Biochemist: A helical glutamine with glutamates close by stands out in this site on ClpS, the ATP-dependent Clp protease adapter protein of Treponema denticola. The binder is an antibody Fv, numbered sequentially along each chain.

The target sequence is: MELKKQAQKGTIISEKFIEPENYRVILLNDDFTPMDFVVAVLISIFNKSQEEAETLMFKVHKTGQASVGIYVYDIATTKCFQVLTAAKNNNFPLQCKVEKV

The starting Fv is: VH: EVQLLESGGGLVQPGGSLRLSCAASGFTFSTYTMSWVRQAPGKGLEWVSSIIPYVGATYYADSVKGRFTISRDNSKNTLYLQMNSLRAEDTAVYYCARPGSRGFSSAYALGVWGQGTTVTVSS VL: QAVLTQPASLSASPGASASLTCTLRSGINVGGKSIYWYQQKPGSPPQYLLRYYSDSYKQQGSGVPSRFSGSKDASANAGILLISGLQSEDEADYYCMIDHNNLGVFGGGTKLTVL

Structure prediction before any mutation:
Amino acid sequence: MELKKQAQKGTIISEKFIEPENYRVILLNDDFTPMDFVVAVLISIFNKSQEEAETLMFKVHKTGQASVGIYVYDIATTKCFQVLTAAKNNNFPLQCKVEKV
Amino acid sequence: EVQLLESGGGLVQPGGSLRLSCAASGFTFSTYTMSWVRQAPGKGLEWVSSIIPYVGATYYADSVKGRFTISRDNSKNTLYLQMNSLRAEDTAVYYCARPGSRGFSSAYALGVWGQGTTVTVSS
Amino acid sequence: QAVLTQPASLSASPGASASLTCTLRSGINVGGKSIYWYQQKPGSPPQYLLRYYSDSYKQQGSGVPSRFSGSKDASANAGILLISGLQSEDEADYYCMIDHNNLGVFGGGTKLTVL
């Protein structure tokens, strides 16, 4: 069932149609990407605070991966692409995936 | 030896423009967040702008947003601040600053400072 | 309302301790913020002193004596810089700073006089 279509049927007066946030972006650990690069990515692409970014970076390192945000599909895939592009431009193998919540 | 050297300050009329430079040496410039901090005569410190390494996201104080542009050239180890539409209240010493380390150090643990360059905005 | 509020001045005797406060405005909880402290003497750039988030997440600046320490007063919503064993060279301006939504914010500064 598409909730937004049901809402629009009767009463959608929102001038804006907002998709649900149902995808998480996940960063994957590797042995070569520097920890300061991961922090920079989390601040710049995911708008995390310094403290949040360091916490998430340690979680990626310790547990092998971490969810770094939940977004609608188009935004989640864009952010993941930005991560992969930044990693490629800096010759790091950092990987990123998008999973439905 | 880690060094930051600001230049490009001077006297300019209101509405004018200046570009400040900060020459960096003694460290791997491209891996550090870089910041501009200013201090008006007899006043306190005001953070102006920062640029995040790698991705290059930029952040600005509300007082300068839309008028100032921070940028960096990693091939020249140089940080810039383009200042447009200058106002009297932009009169200050402008410092270039860097975190003490690149590791997990916060962008605002600014352990390395230049000596500053003076900007005077006056008719 | 200013994001960070510091008293304009503070005086203390040599050998005593000074407790410098940095109060965050309503709506910003000190518990979720690292508090950065800077010292500035006339005619010189600021010098980074330390960062305090918690006892397990703090950092002393390079070359900064251990008599400088950070803490928080949650009931006052404030960061604290403690300077023990005050020396005449500690007479300076002291600034606190936070990262608020990826924007750096300084307090107005406290002039510490050592009498």

How are mutations judged?

Structural biologist: Every effect comes from comparing predicted interfaces, so structures and outcomes alike are computed, not measured. Each round mutates the incumbent, the best design so far. I label binder residues VH or VL; the others, like that glutamine, Q50, belong to ClpS.

Biochemist: The first round is VH P53W+Y59Q, in CDR-H2. The proline grazes target A40, and the tyrosine hydrogen-bonds to the I43 backbone. What happens?

Structural biologist: Computed binding goes down sharply, and the Fv has no reliable placement. Tryptophan may crowd the loop, or the tyrosine ring may be missed, but their effects can't be separated.

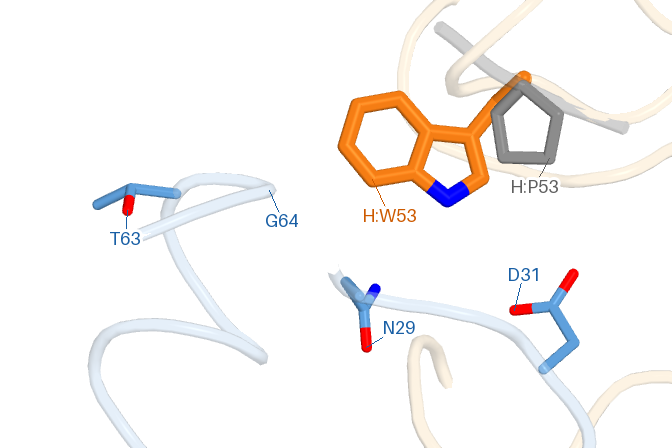
VH P53W near target N29, D31, T63 and G64, with the old binder overlaid on the new pose, the old side chain gray, the new one orange and target residues blue. Here and below, any dashes link polar atoms that lie close in one sampled model; a bond that most other predictions lack is treated as absent in the text.

Biochemist: What about VH S101W in CDR-H3, where the serine makes no lasting contact with ClpS?

Structural biologist: Predicted binding is essentially unchanged, so the incumbent stays. The tryptophan finds no steady partner either, although VH S106 gains a backbone hydrogen bond to E54. There seems to be room for the ring, but little use for it.

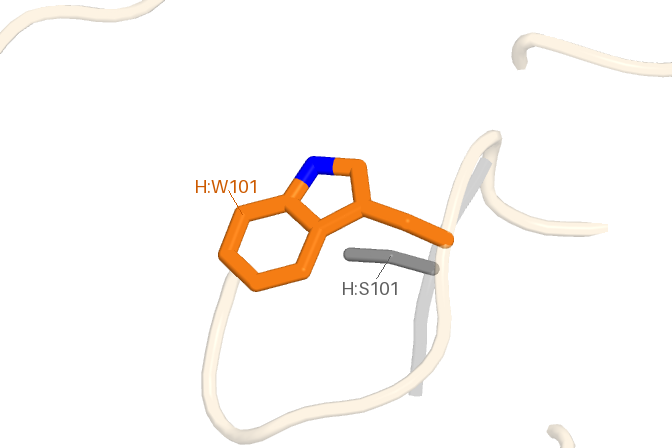
VH S101W, with no target residue near enough to draw.

Biochemist: VL Y36H changes a CDR-L1 tyrosine that brushes Q50 and E51. Does that register?

Structural biologist: This variant is expected to be a weaker binder. Histidine loses that light touch, and although VH S105 engages E54, packing disappears between VH V55 and I45, VH F104 and M35, and VH S106 and Q50. The tyrosine may help position the surrounding loops.

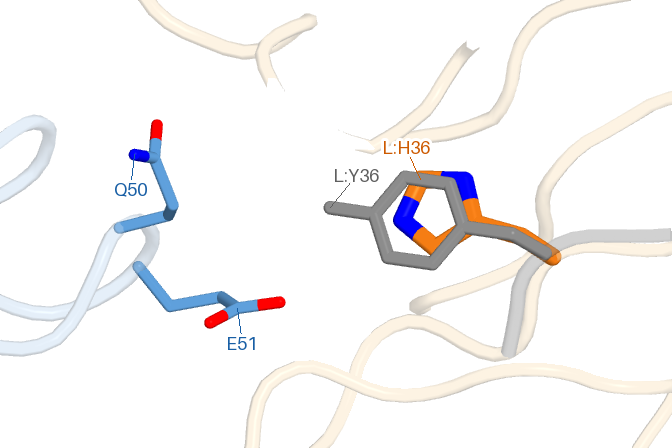
VL Y36H beside target Q50 and E51.

Biochemist: In CDR-H2, VH A57 rests against S44. How does VH A57D fare?

Structural biologist: Predicted binding is greatly reduced, with no dependable pose to inspect. Presumably a snug spot suited to a methyl group cannot take a larger, charged side chain that prefers water.

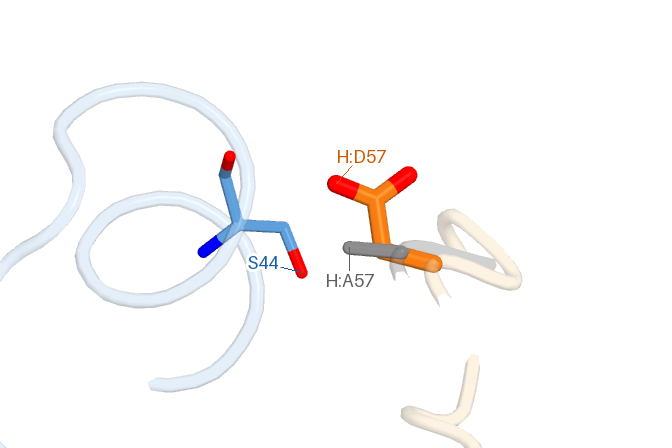
VH A57D beside target S44.

Biochemist: And VH Y59H, replacing the tyrosine that bonds to the I43 backbone?

Structural biologist: Computed binding holds about level, and the mutation isn't kept. Histidine only skims I43. At Q50, VH Y108 takes over from VH S106 and VH A107; at D36, VH F104 gains packing while VH R102 loses its salt bridge. The tyrosine's hydrogen bond appears dispensable, perhaps because other contacts compensate.

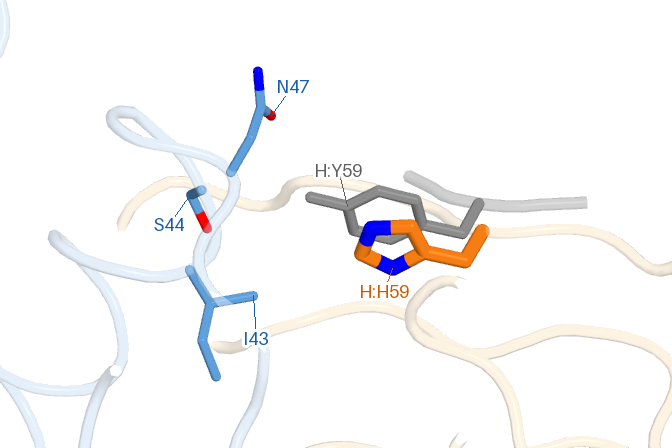
VH Y59H with target I43, S44 and N47.

Biochemist: VL S34 in CDR-L1 hydrogen-bonds to E51 through both backbone and side chain. What does VL S34K do?

Structural biologist: Predicted binding is probably reduced, so the starting design stands. The lysine pairs with E54 instead, and VL K33 with E51, but VH I52 and VH Y59 lose their hold on I43. The new salt bridges may come at the price of shifting the Fv away from that hydrophobic patch.

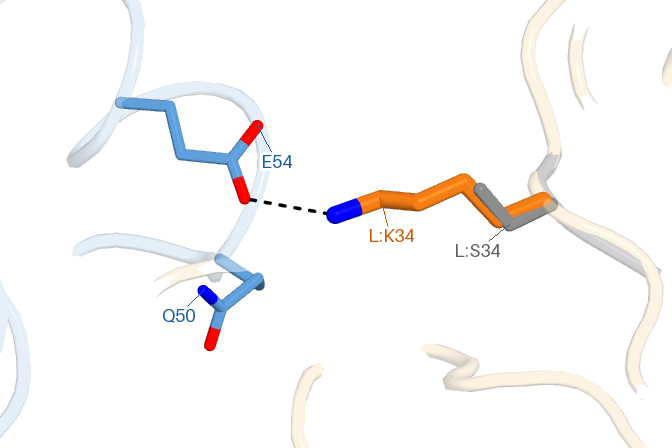
VL S34K with target Q50 and E54, the old binder overlaid on the new pose.

Biochemist: VH R102L replaces the CDR-H3 arginine that forms a salt bridge with D36. What follows?

Structural biologist: Computed binding goes up, making this the new incumbent. Leucine itself has no steady contact. Elsewhere, VH Y108 and VL D99 settle against Q50, VL Y57 replaces VH F104 against F58, and VH Y54 lets go of D36. My inference is that releasing D36 lets the Fv sit better around Q50.

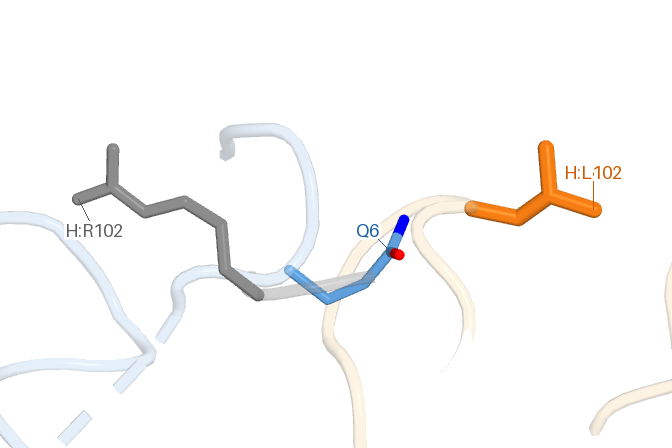
VH R102L with target Q6, the old binder overlaid on the new pose.

Biochemist: With that leucine carried forward, VH S101 still has no stable partner. What does VH S101W do here?

Structural biologist: It leaves predicted binding about the same and isn't adopted. The tryptophan now lies against D36, and VH F104 regains F58, but VL N102 loses its hydrogen bond to the K48 backbone. The gains and the loss may cancel.

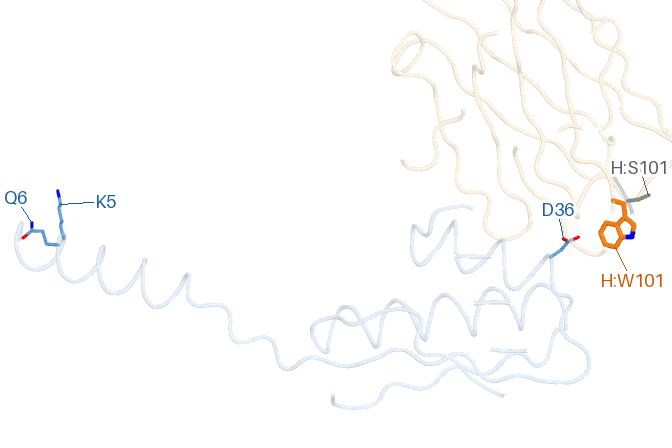
VH S101W with target K5, Q6 and D36.

Biochemist: In this incumbent, VH Y59 both leans on I43 and bonds to its backbone. How about VH Y59M?

Structural biologist: Computed binding goes down. Methionine keeps no regular contact, VH Y54 comes away from A40 and N90, and VH S106 leaves Q50. Since histidine is tolerated, albeit in the starting design, a flat ring may suit this spot better than a flexible chain.

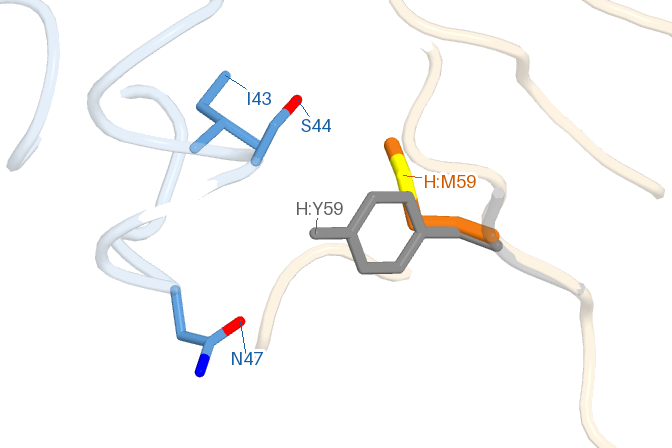
VH Y59M with target I43, S44 and N47.

Biochemist: VH I52A shortens the CDR-H2 side chain lying against A40 and I43. What is the result?

Structural biologist: The mutant is expected to be a much weaker binder. No trustworthy pose emerges, but alanine is probably too small to cover this nonpolar face of the helix.

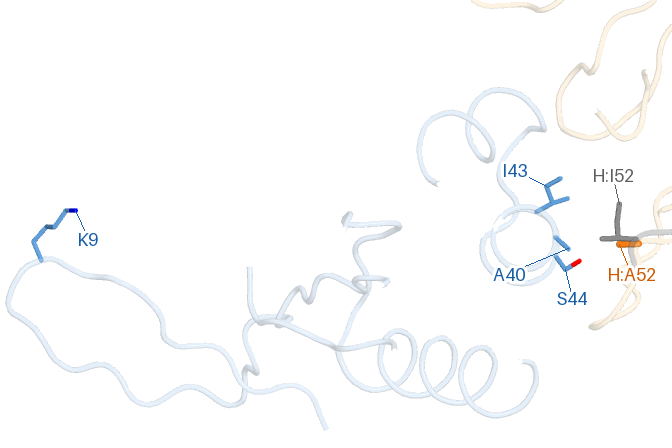
VH I52A with target K9, A40, I43 and S44.

Biochemist: Next comes VH L102G+G103S in CDR-H3. Neither old residue consistently touches ClpS.

Structural biologist: Predicted binding is greatly improved, and both mutations enter the incumbent. The new glycine has no steady contact, the serine just reaches Q50 and E54, and VH F104 recovers F58. Those contacts hardly explain so large a change. Moving the flexible glycine along may let the loop adopt a better shape, though neither mutation can be credited alone.

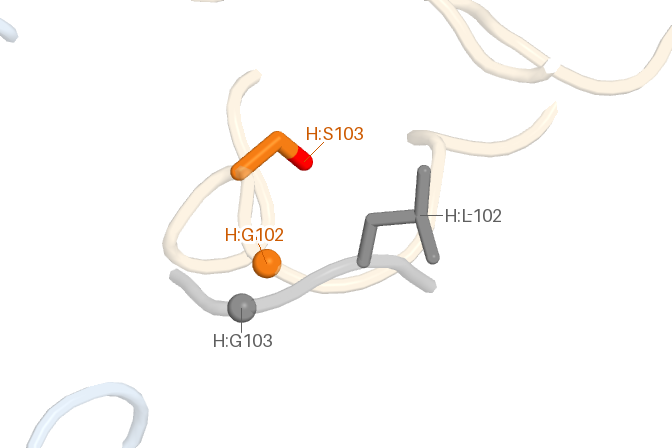
VH L102G+G103S, the old binder overlaid on the new pose, with no target residue near enough to draw.

Biochemist: In CDR-L2, VL Y53 sits against E51. What about VL Y53S?

Structural biologist: Computed binding goes up slightly, and the serine is carried forward. It hydrogen-bonds to E51, and a small hydroxyl donor plausibly suits that carboxylate better than contact with a bulky ring.

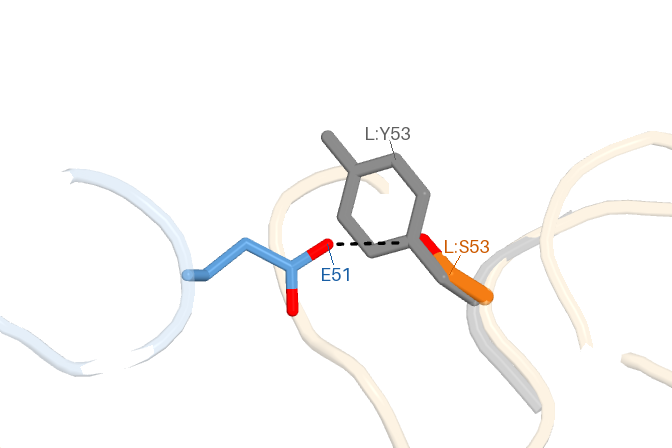
VL Y53S beside target E51.

Biochemist: Now take VH F104M + VL N102Y. The CDR-H3 phenylalanine nestles among M35, E54, M57 and F58, while the CDR-L3 asparagine hydrogen-bonds to N47 and the K48 backbone.

Structural biologist: Predicted binding is severely reduced, and the complex can't be modelled with confidence. Methionine may fill the hydrophobic hollow poorly, or tyrosine may be too bulky for the target's polar loop. Either or both could be responsible.

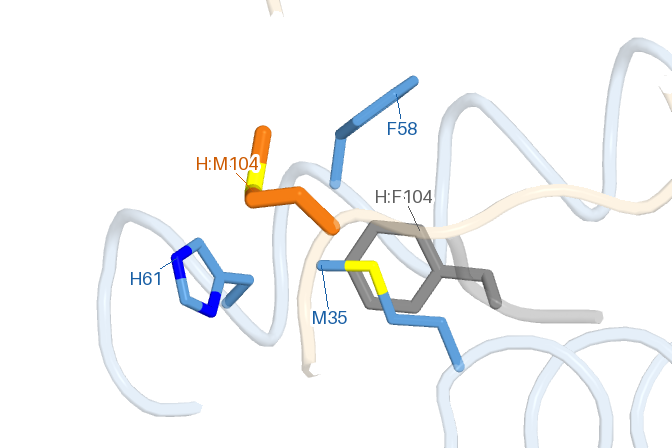
VH F104M with target M35, F58 and H61, the old binder overlaid on the new pose.

Biochemist: And VH S101W beside the remodelled stretch of CDR-H3? The serine still lacks a steady contact.

Structural biologist: This time the design is expected to be a weaker binder. The tryptophan finds no lasting partner. VH Y54 trades N90 for D36, VH Y59 bonds to N47, and VH F104 loses M35 and F58. Bulk that the earlier loops tolerate may unseat the phenylalanine in this one.

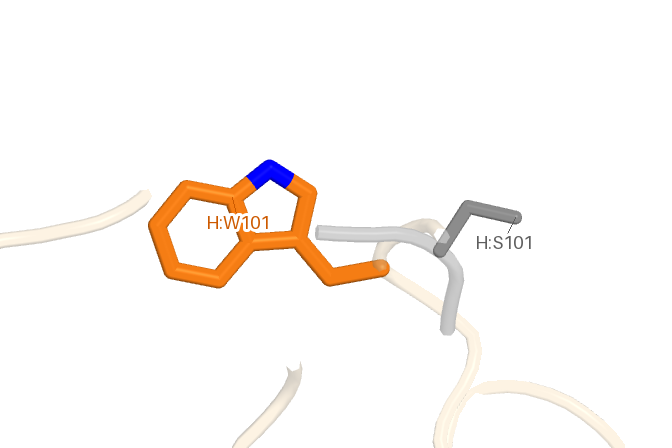
VH S101W, with no target residue within drawing range.

Biochemist: Which design comes out best overall?

Structural biologist: The one carrying VH R102G+G103S and VL Y53S. It is expected to be a much stronger binder than the start, and its interface is predicted with confidence.

Its sequence is: VH: EVQLLESGGGLVQPGGSLRLSCAASGFTFSTYTMSWVRQAPGKGLEWVSSIIPYVGATYYADSVKGRFTISRDNSKNTLYLQMNSLRAEDTAVYYCARPGSGSFSSAYALGVWGQGTTVTVSS VL: QAVLTQPASLSASPGASASLTCTLRSGINVGGKSIYWYQQKPGSPPQYLLRYSSDSYKQQGSGVPSRFSGSKDASANAGILLISGLQSEDEADYYCMIDHNNLGVFGGGTKLTVL

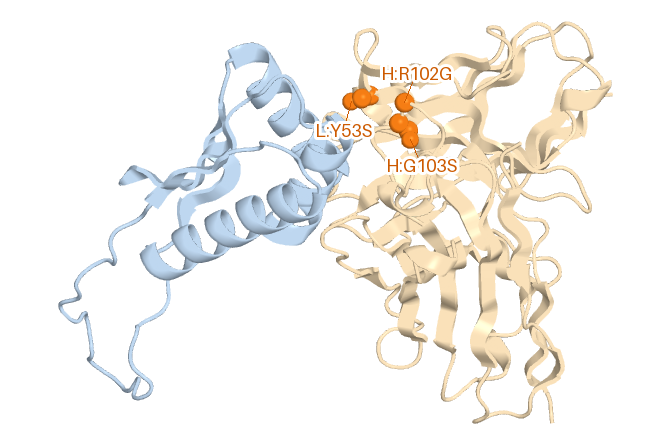
The whole final complex, with ClpS pale blue, the Fv pale orange and side chains that differ from the start as orange spheres.

Biochemist: So what does this target want from a binder?

Structural biologist: The predictions favor hydrophobic cover on the helices: a substantial aliphatic residue at VH 52 over A40 and I43, a ring at VH 59, and something small and uncharged at VH 57 against S44. VH Y54 and VH V55 extend that patch. VH F104 fills the hollow by M35, M57 and F58, though it is never mutated alone.

On the polar side, they favor compact hydrogen-bonding groups: serines at VL 34 and VL 53 for E51, and perhaps asparagine at VL 102 for N47 and K48. In the final model, VH S106, VH Y108 and VL D99 surround Q50, while VL R51 and VL Y57 meet E54. Tyrosine at VL 36 and glycine followed by serine at VH 102 and VH 103 are also preferred, despite little direct contact.

They argue against trimming VH I52, putting aspartate at VH 57, or adding bulk at VH 101 in the final loop. Nor do they reward salt bridges for their own sake: arginine at VH 102, and probably lysine at VL 34, give weaker predicted binding than the uncharged alternatives.